Binder substitutions against a Fulvivirga hemerythrin domain-containing protein

The target is a hemerythrin domain-containing protein from a Fulvivirga species.

Target sequence: MRRHPSLIPLSRFHRSILFVALMVKKNAPAIQGYPTLLEDKTAYAFDFYNEKLKKHFEVEQQILFPQIAGKDQALDELIREMVQERVHLDNLFMKLQSRNVSEKQLNHLGNTLEKHIRKEERIFFQKIQQVFTSEELDQLKL

Starting minibinder sequence: QLSLKELVKKFMQSTDKKERKALHKELIKRSKEAKKKANEDYSDEGYEDLIYAEVFELNFGNEKF

In silico complex, binder last:
């Protein structure tokens, strides 16, 4: 399903999130200018969370979700699931502040983040586009 | 047919010059196709291929044979 233009800016940022999720995993590809050591990956993930990801989650939860809630029971259940998964992700990211995390913990964070974003794209955004008309989506304020 | 992820992994692991040249040529072709598809469809279906096209280009796009 082609992404509706009103959602494209969010989906475009999801590409950045998926890249970060890949780069913090145990078997991340080596790329010039990107971290390879555990401590560097930890700082990279924590900085991304504080500088970009928290704001993205806030925009979705405070601006997007209220505009799509209440129309479809299955979509409302997905909203609730997304919020709960983000509480868990916030806790995982906050553990990075100490800089005392294992490779296993950071890899788990990367996998959890990836699964969450793929669910958002493949299930949640698809459901939004199924429930709402193109004209209704044109009216979204993001 | 191998995914872009699998092709990039195979290229990164290959030490044979002839094999690397063949994989590089295929990866250039597949990366262009992935970018075109990603610009036509912003769904998640193309994101993994787009990511691995980026990995390939950043690390190996200018490698010469």
């Amino acid at each position: 399903m082609r992404r509706h233009p009103s959602l494209i800016p969010l989906s475009r940022f999801h590409r950045s999130i998926l890249f970060v999720a890949l780069m913090v995993k145990k078997n991340a590809p080596a790329i010039q200018g990107y971290p390879t050591l555990l401590e560097d990956k930890t700082a990279y993930a924590f900085d991304f969370y504080n500088e970009k990801l928290k704001k993205h989650f806030e925009v979705e939860q405070q601006i997007l979700f209220p505009q799509i809630a209440g129309k479809d029971q299955a979509l409302d259940e997905l909203i609730r699931e997304m919020v709960q998964e983000r509480v868990h992700l916030d806790n995982l990211f906050m553990k990075l502040q100490s800089r005392n995390v294992s490779e296993k913990q950071l890899n788990h964070l990367g996998n959890t983040l990836e699964k969450h974003i793929r669910k958002e794209e493949r299930i949640f955004f698809q459901k939004i586009q199924q429930v709402f008309t193109s004209e209704e989506l044109d009216q979204l304020k993001l | 047919q191998l995914s872009l992820k699998e092709l990039v992994k195979k290229f990164m692991q290959s030490t044979d010059k002839k094999e690397r040249k063949a994989l590089h040529k295929e990866l250039i072709k597949r990366s262009k196709e992935a970018k075109k598809k990603a610009n036509e469809d912003y769904s998640d279906e193309g994101y993994e291929d787009l990511i691995y096209a980026e990995v390939f280009e950043l690390n190996f796009g200018n490698e010469k044979f």

All structures and binding effects here are computed predictions, not experimental measurements.

The first mutant is A38P/D44E. Binder A38, in helix 2, hydrogen-bonds through its backbone to target R15, while D44, in helix 3, lies against target E121 and forms a salt bridge with R122. The modelled interface deteriorates sharply, leaving no reliable pose. Proline may distort the helix, or the longer glutamate may misplace its charge.

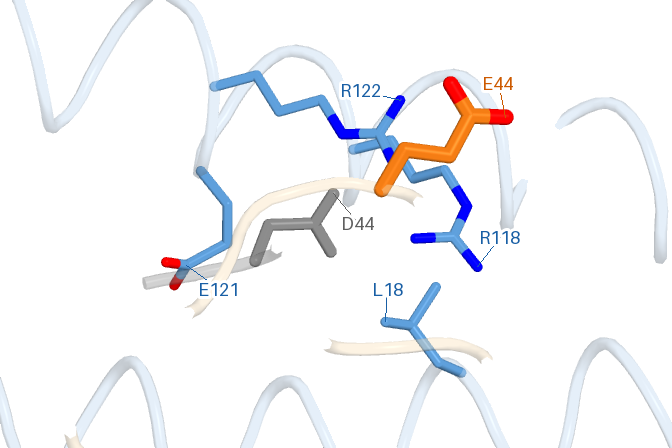
D44E overlaid on the earlier pose, with the old side chain gray, the new one orange, and target L18, R118, E121 and R122 blue. Throughout, dashed lines are the polar contacts of just the one model drawn; some don't hold up in repeat predictions, and the text doesn't count them.

A38L/Y42F/V55A, also made from the starting design, changes A38 along with loop residue Y42, which touches target R3, I8 and R15, and helix 3 residue V55, which touches target P29 and I31. Predicted binding is far weaker, and the binder's placement is uncertain. Added bulk, a lost hydroxyl or reduced hydrophobic contact could each contribute.

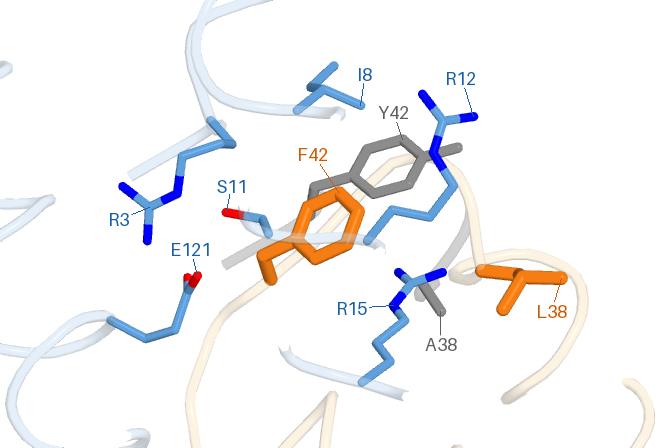
Y42F and A38L overlaid on the earlier pose, near target R3, I8 and R15.

Y47W/I51A alters two helix 3 residues: Y47 rests against target R15, L18 and E121, and I51 against L18. The modelled interface is essentially unchanged, so the starting design remains the incumbent. W47 contacts target L18, L22 and R118, while A51 only grazes F19 and L22. A gain from the larger ring may offset a loss from the smaller alanine.

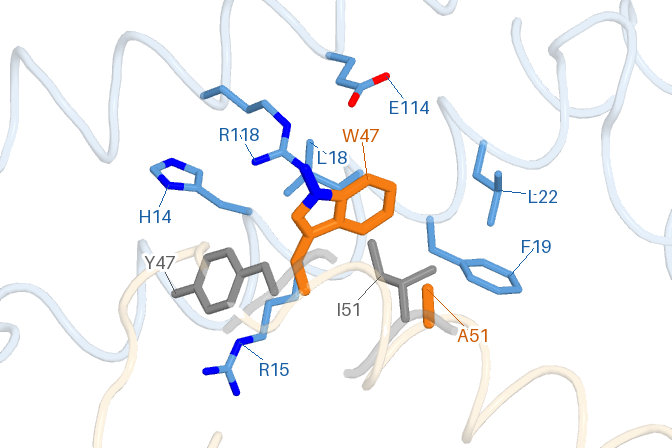
Y47W and I51A with target L18, F19, L22 and R118.

Y47W/E48N pairs the same tryptophan with a change at neighboring E48, which only brushes target R118. This mutant is predicted to bind more tightly and becomes the incumbent. W47 lies against target S11, R15, L18 and E121, and N48 hydrogen-bonds to R118. Binder N39, Y42 and N59 gain hydrogen bonds to target R12, M1 and Q32 respectively, while Y42 and D44 lose some packing. The broader ring and the new amide may both help, but neither is tested alone.

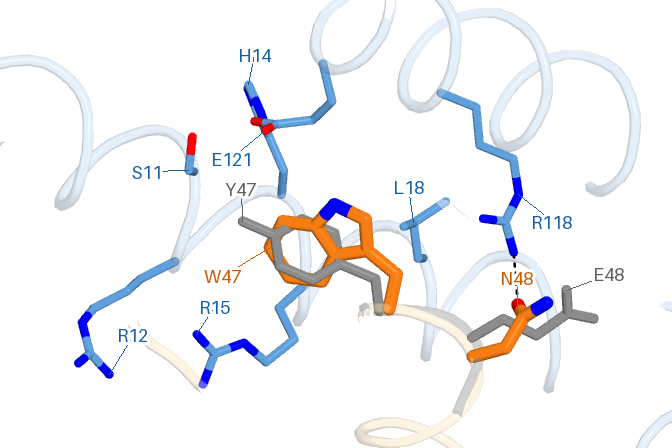
Y47W and E48N with target S11, R15, L18, R118 and E121.

Y42R replaces the loop tyrosine, which now touches target M1, R3 and S11 and shares a backbone hydrogen bond with M1. The modelled interface deteriorates severely, and no dependable pose emerges. A positive charge is probably unwelcome beside target R2 and R3.

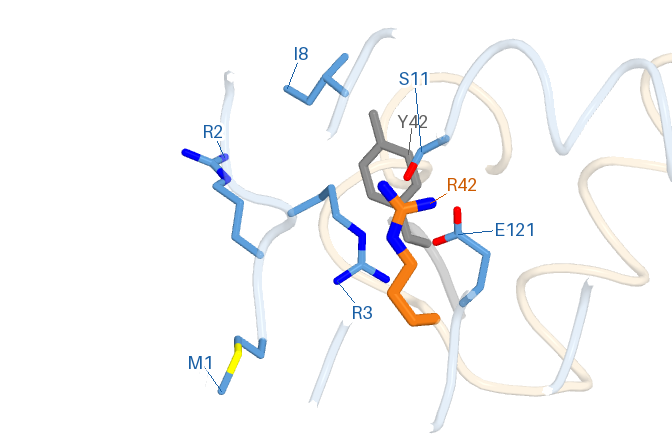
Y42R with target M1, R2, R3 and S11.

In D41H/D44L, the binder gives up a loop aspartate that skims target M1 and a helix 3 aspartate that now forms salt bridges with target R118 and R122. It is predicted to bind much more weakly. Its contacts cannot be assigned, but losing the salt bridges is a likely cause, with histidine's share unknown.

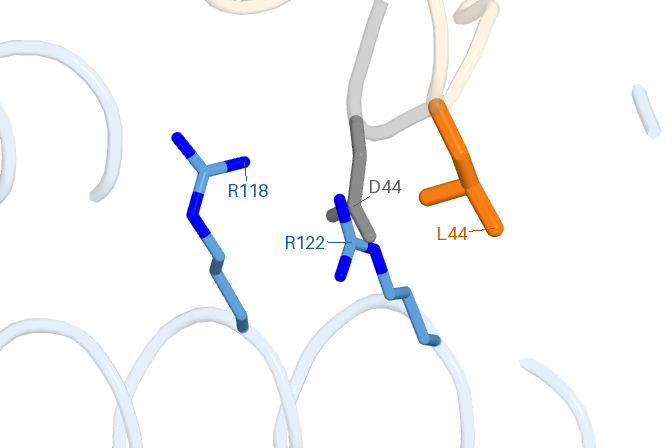
D44L with target R118 and R122.

Y42L/L50M/N59L changes the loop tyrosine and two helix 3 residues. L50 leans on target R15, while N59 touches target I31 and hydrogen-bonds to the backbone of A30 and Q32. The modelled interface deteriorates, and the pose is uncertain. Leucine cannot make the side-chain hydrogen bonds of asparagine, though the other substitutions may also matter.

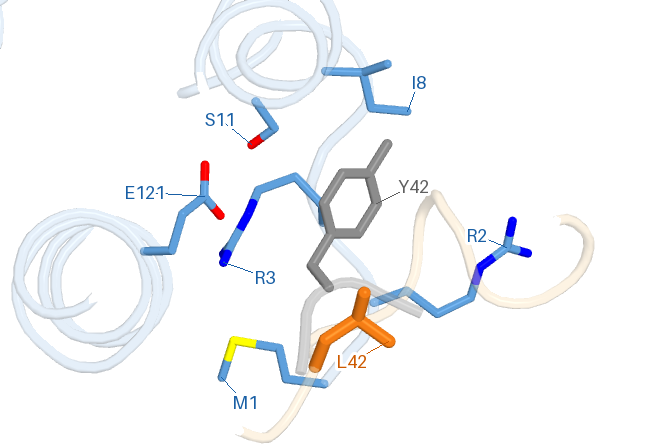
Y42L with target M1, R3 and S11.

S43M replaces a binder loop serine that has only glancing contact with target M1. Binding is predicted to be far weaker, with no settled placement. So slight a contact does not explain the result; the loop may need a small or polar residue just ahead of helix 3.

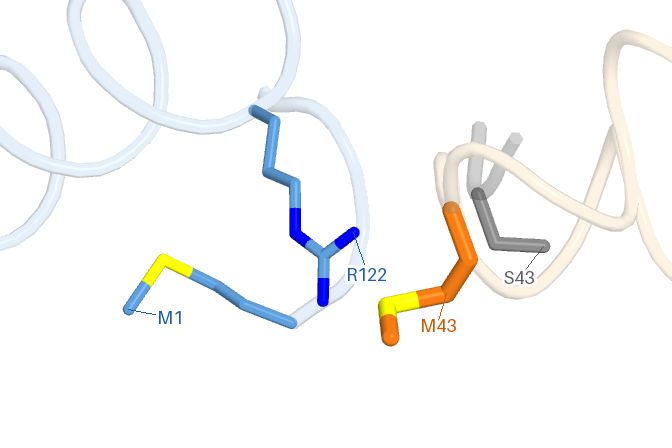
S43M with target M1 and R122.

Y42H/L58I combines another replacement of the tyrosine beside target M1, R3 and S11 with a change at helix 3 residue L58, which sits against target F19 and Y34. The modelled interface deteriorates greatly, and no trustworthy pose remains. Histidine offers less surface, and beta-branched isoleucine may fit the helix or the target less well, but their effects cannot be separated.

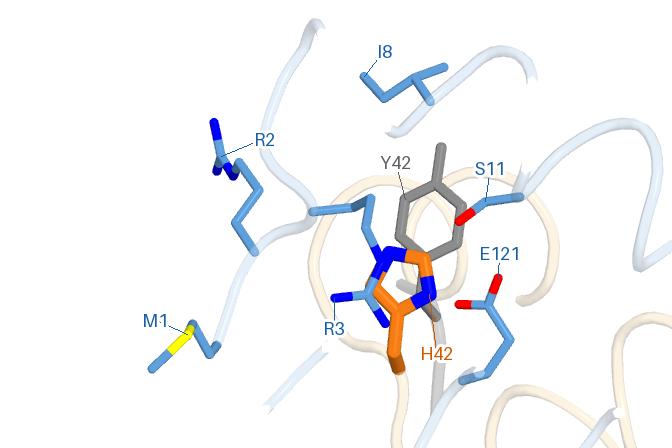
Y42H with target M1, R3 and S11.

D44K reverses the charge of the binder residue paired with target R118 and R122. The mutant is predicted to bind far more weakly and cannot be placed reliably. Lysine presumably turns attraction to these arginines into repulsion.

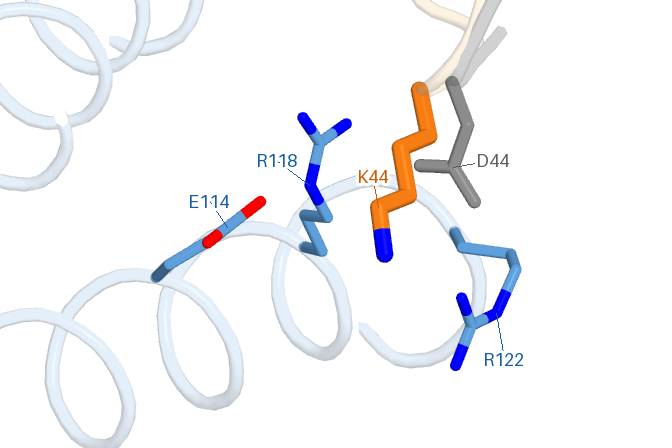
D44K overlaid on the earlier pose, near target E114, R118 and R122.

N48E/V55L restores glutamate where N48 hydrogen-bonds to target R118, and enlarges the valine lying against target P29 and I31. Predicted binding is weaker than the incumbent's. L55 additionally reaches target F19, but E48 makes no lasting contact, W47 loses target S11, and contacts around the binder loop rearrange. The lost hydrogen bond may outweigh the added packing, suggesting that geometry matters more than charge at position 48.

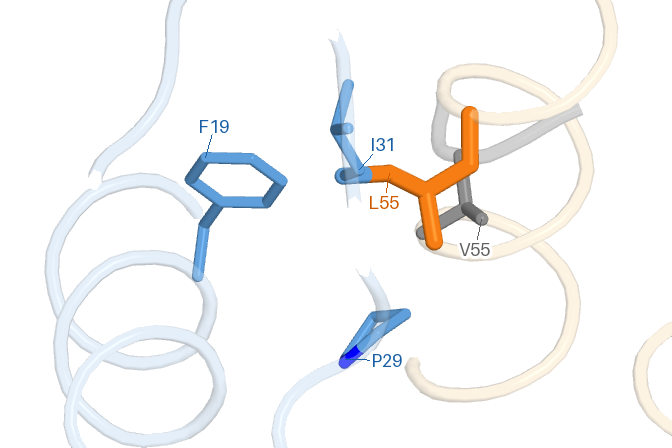
V55L with target F19, P29 and I31.

D44V/N48Y/I51T replaces three helix 3 residues: the aspartate bridging target R118 and R122, the asparagine bonded to R118, and the isoleucine touching L18. The modelled interface deteriorates drastically, without a credible pose. Lost charge pairing, a bulky ring and a hydroxyl facing a hydrophobic surface are all plausible costs.

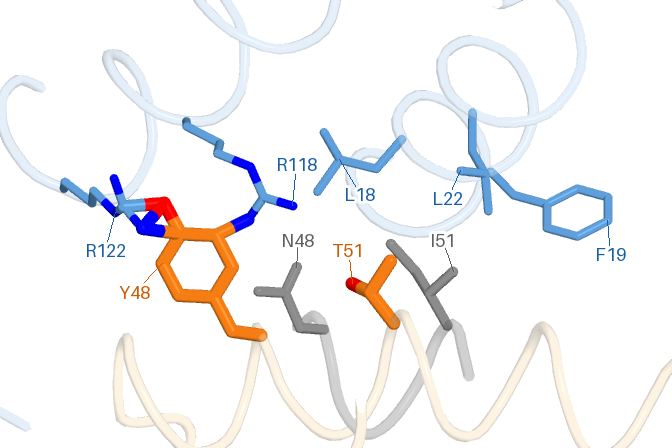
I51T and N48Y with target L18, F19, L22 and R118.

W47D puts a small acid in place of the binder ring that spans target S11, R15, L18 and E121. Much weaker binding is predicted, and the new contacts are unresolved. Aspartate probably leaves that surface uncovered while bringing negative charge near target E121.

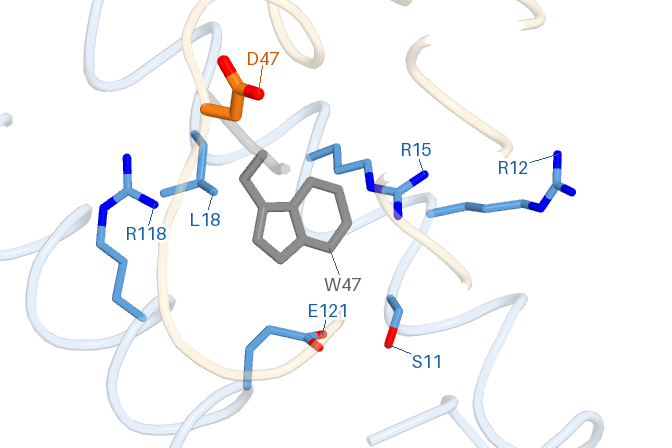
W47D with target S11, R15, L18 and E121.

I51L moves the branch point of the helix 3 side chain touching target L18. The modelled interface improves greatly, and this mutant becomes the incumbent, retaining Y47W/E48N. L51 reaches both L18 and F19 of the target, suggesting that leucine's shape suits this hydrophobic patch better. Farther away, binder N39 and Y42 exchange their hydrogen bonds to target R12 and M1 for bonds to the R3 backbone, and N39 gains contact with I8.

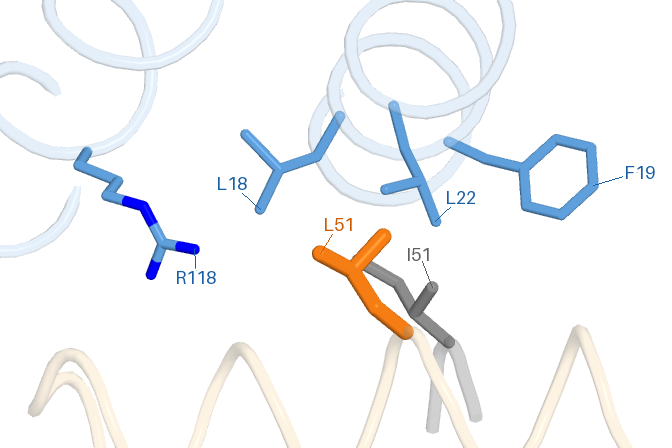
I51L with target L18, F19 and L22.

L50D/E54K changes two more helix 3 residues: L50, now only lightly touching target R15, and E54, which rests on target F19. This mutant is predicted to bind far more weakly, with no well-defined pose. The old contacts offer little explanation, although aspartate is a poor helix former and removes hydrophobic surface.

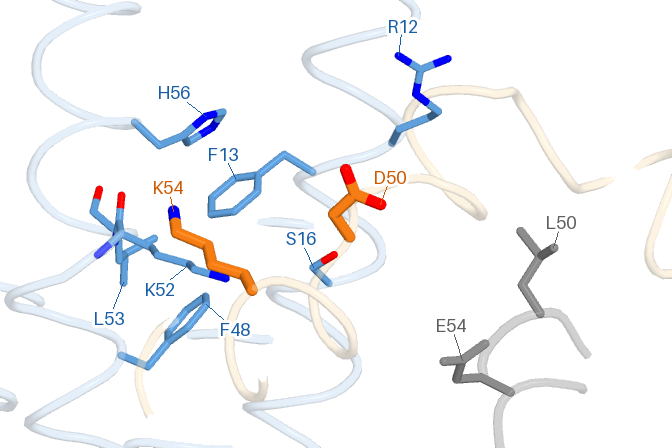
L50D and E54K overlaid on the earlier pose, near target R12, F13 and S16.

V8Y/Y42P/E54K repeats the lysine substitution beside target F19. It also changes helix 1 residue V8, which has no stable target contact, and Y42, which now hydrogen-bonds to target R3 and lies against R3 and E121. The modelled interface improves, making this the incumbent. Y8 skims target A30, P42 only brushes M1, R3, E121 and R122, K54 keeps the F19 contact, and binder Y52 gains contact with target P29. Proline may stiffen the loop favorably, but the contacts do not single out a cause. Since K54 is tolerated here, L50D is the likelier culprit in the previous mutant.

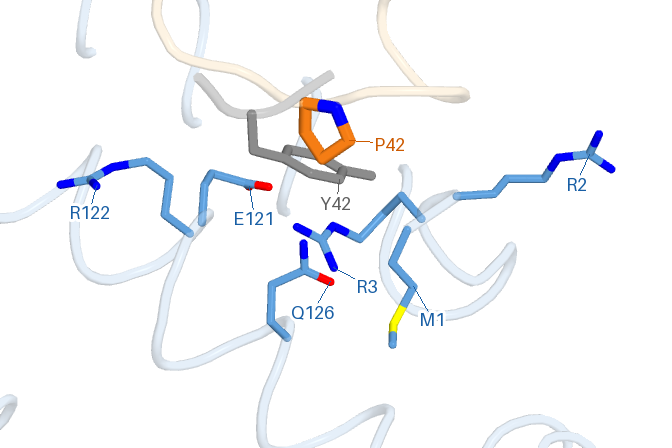
Y42P with target M1, R3, E121 and R122.

The best design overall carries V8Y/Y42P/Y47W/E48N/I51L/E54K. Its interface is modelled with confidence, and it is predicted to bind far more tightly than the starting design.

Final sequence: QLSLKELYKKFMQSTDKKERKALHKELIKRSKEAKKKANEDPSDEGWNDLLYAKVFELNFGNEKF

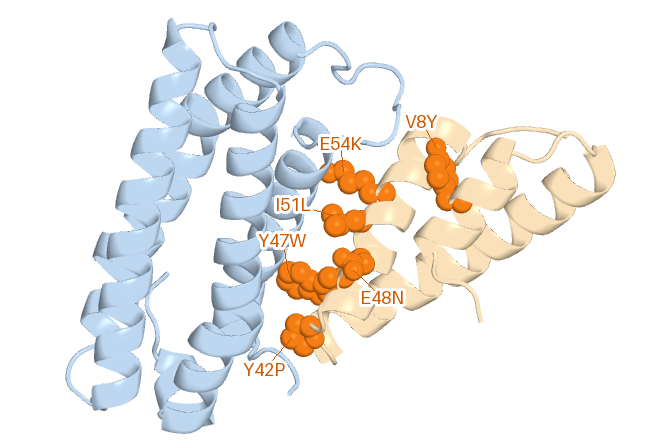
The final complex, with the target pale blue, the binder pale orange, and side chains that differ from the start as orange spheres.

The predictions favor a binder whose helix 3 meets the target's arginines with polar groups and its hydrophobic surface with well-fitted side chains. That means aspartate at 44 for target R118 and R122, asparagine at 48 for R118, a large aromatic at 47 across R15 and L18, and leucine at 51 against L18 and F19, the clearest single gain. Binder V55 and L58 extend the packing over target P29, I31 and Y34, L50 rests on R15, and N59 bonds to the backbone of A30 and Q32, though none of these four is varied alone. In helix 2, N39 and E40 supply polar contacts to target R2, R3 and R15.

The predictions disfavor positive charge at binder positions 42 and 44, methionine at 43, and aspartate at 47 and probably 50. Every mutant that replaces D44 is predicted to bind far more weakly, whereas position 42 can do without its aromatic ring, at least as proline in the final combination.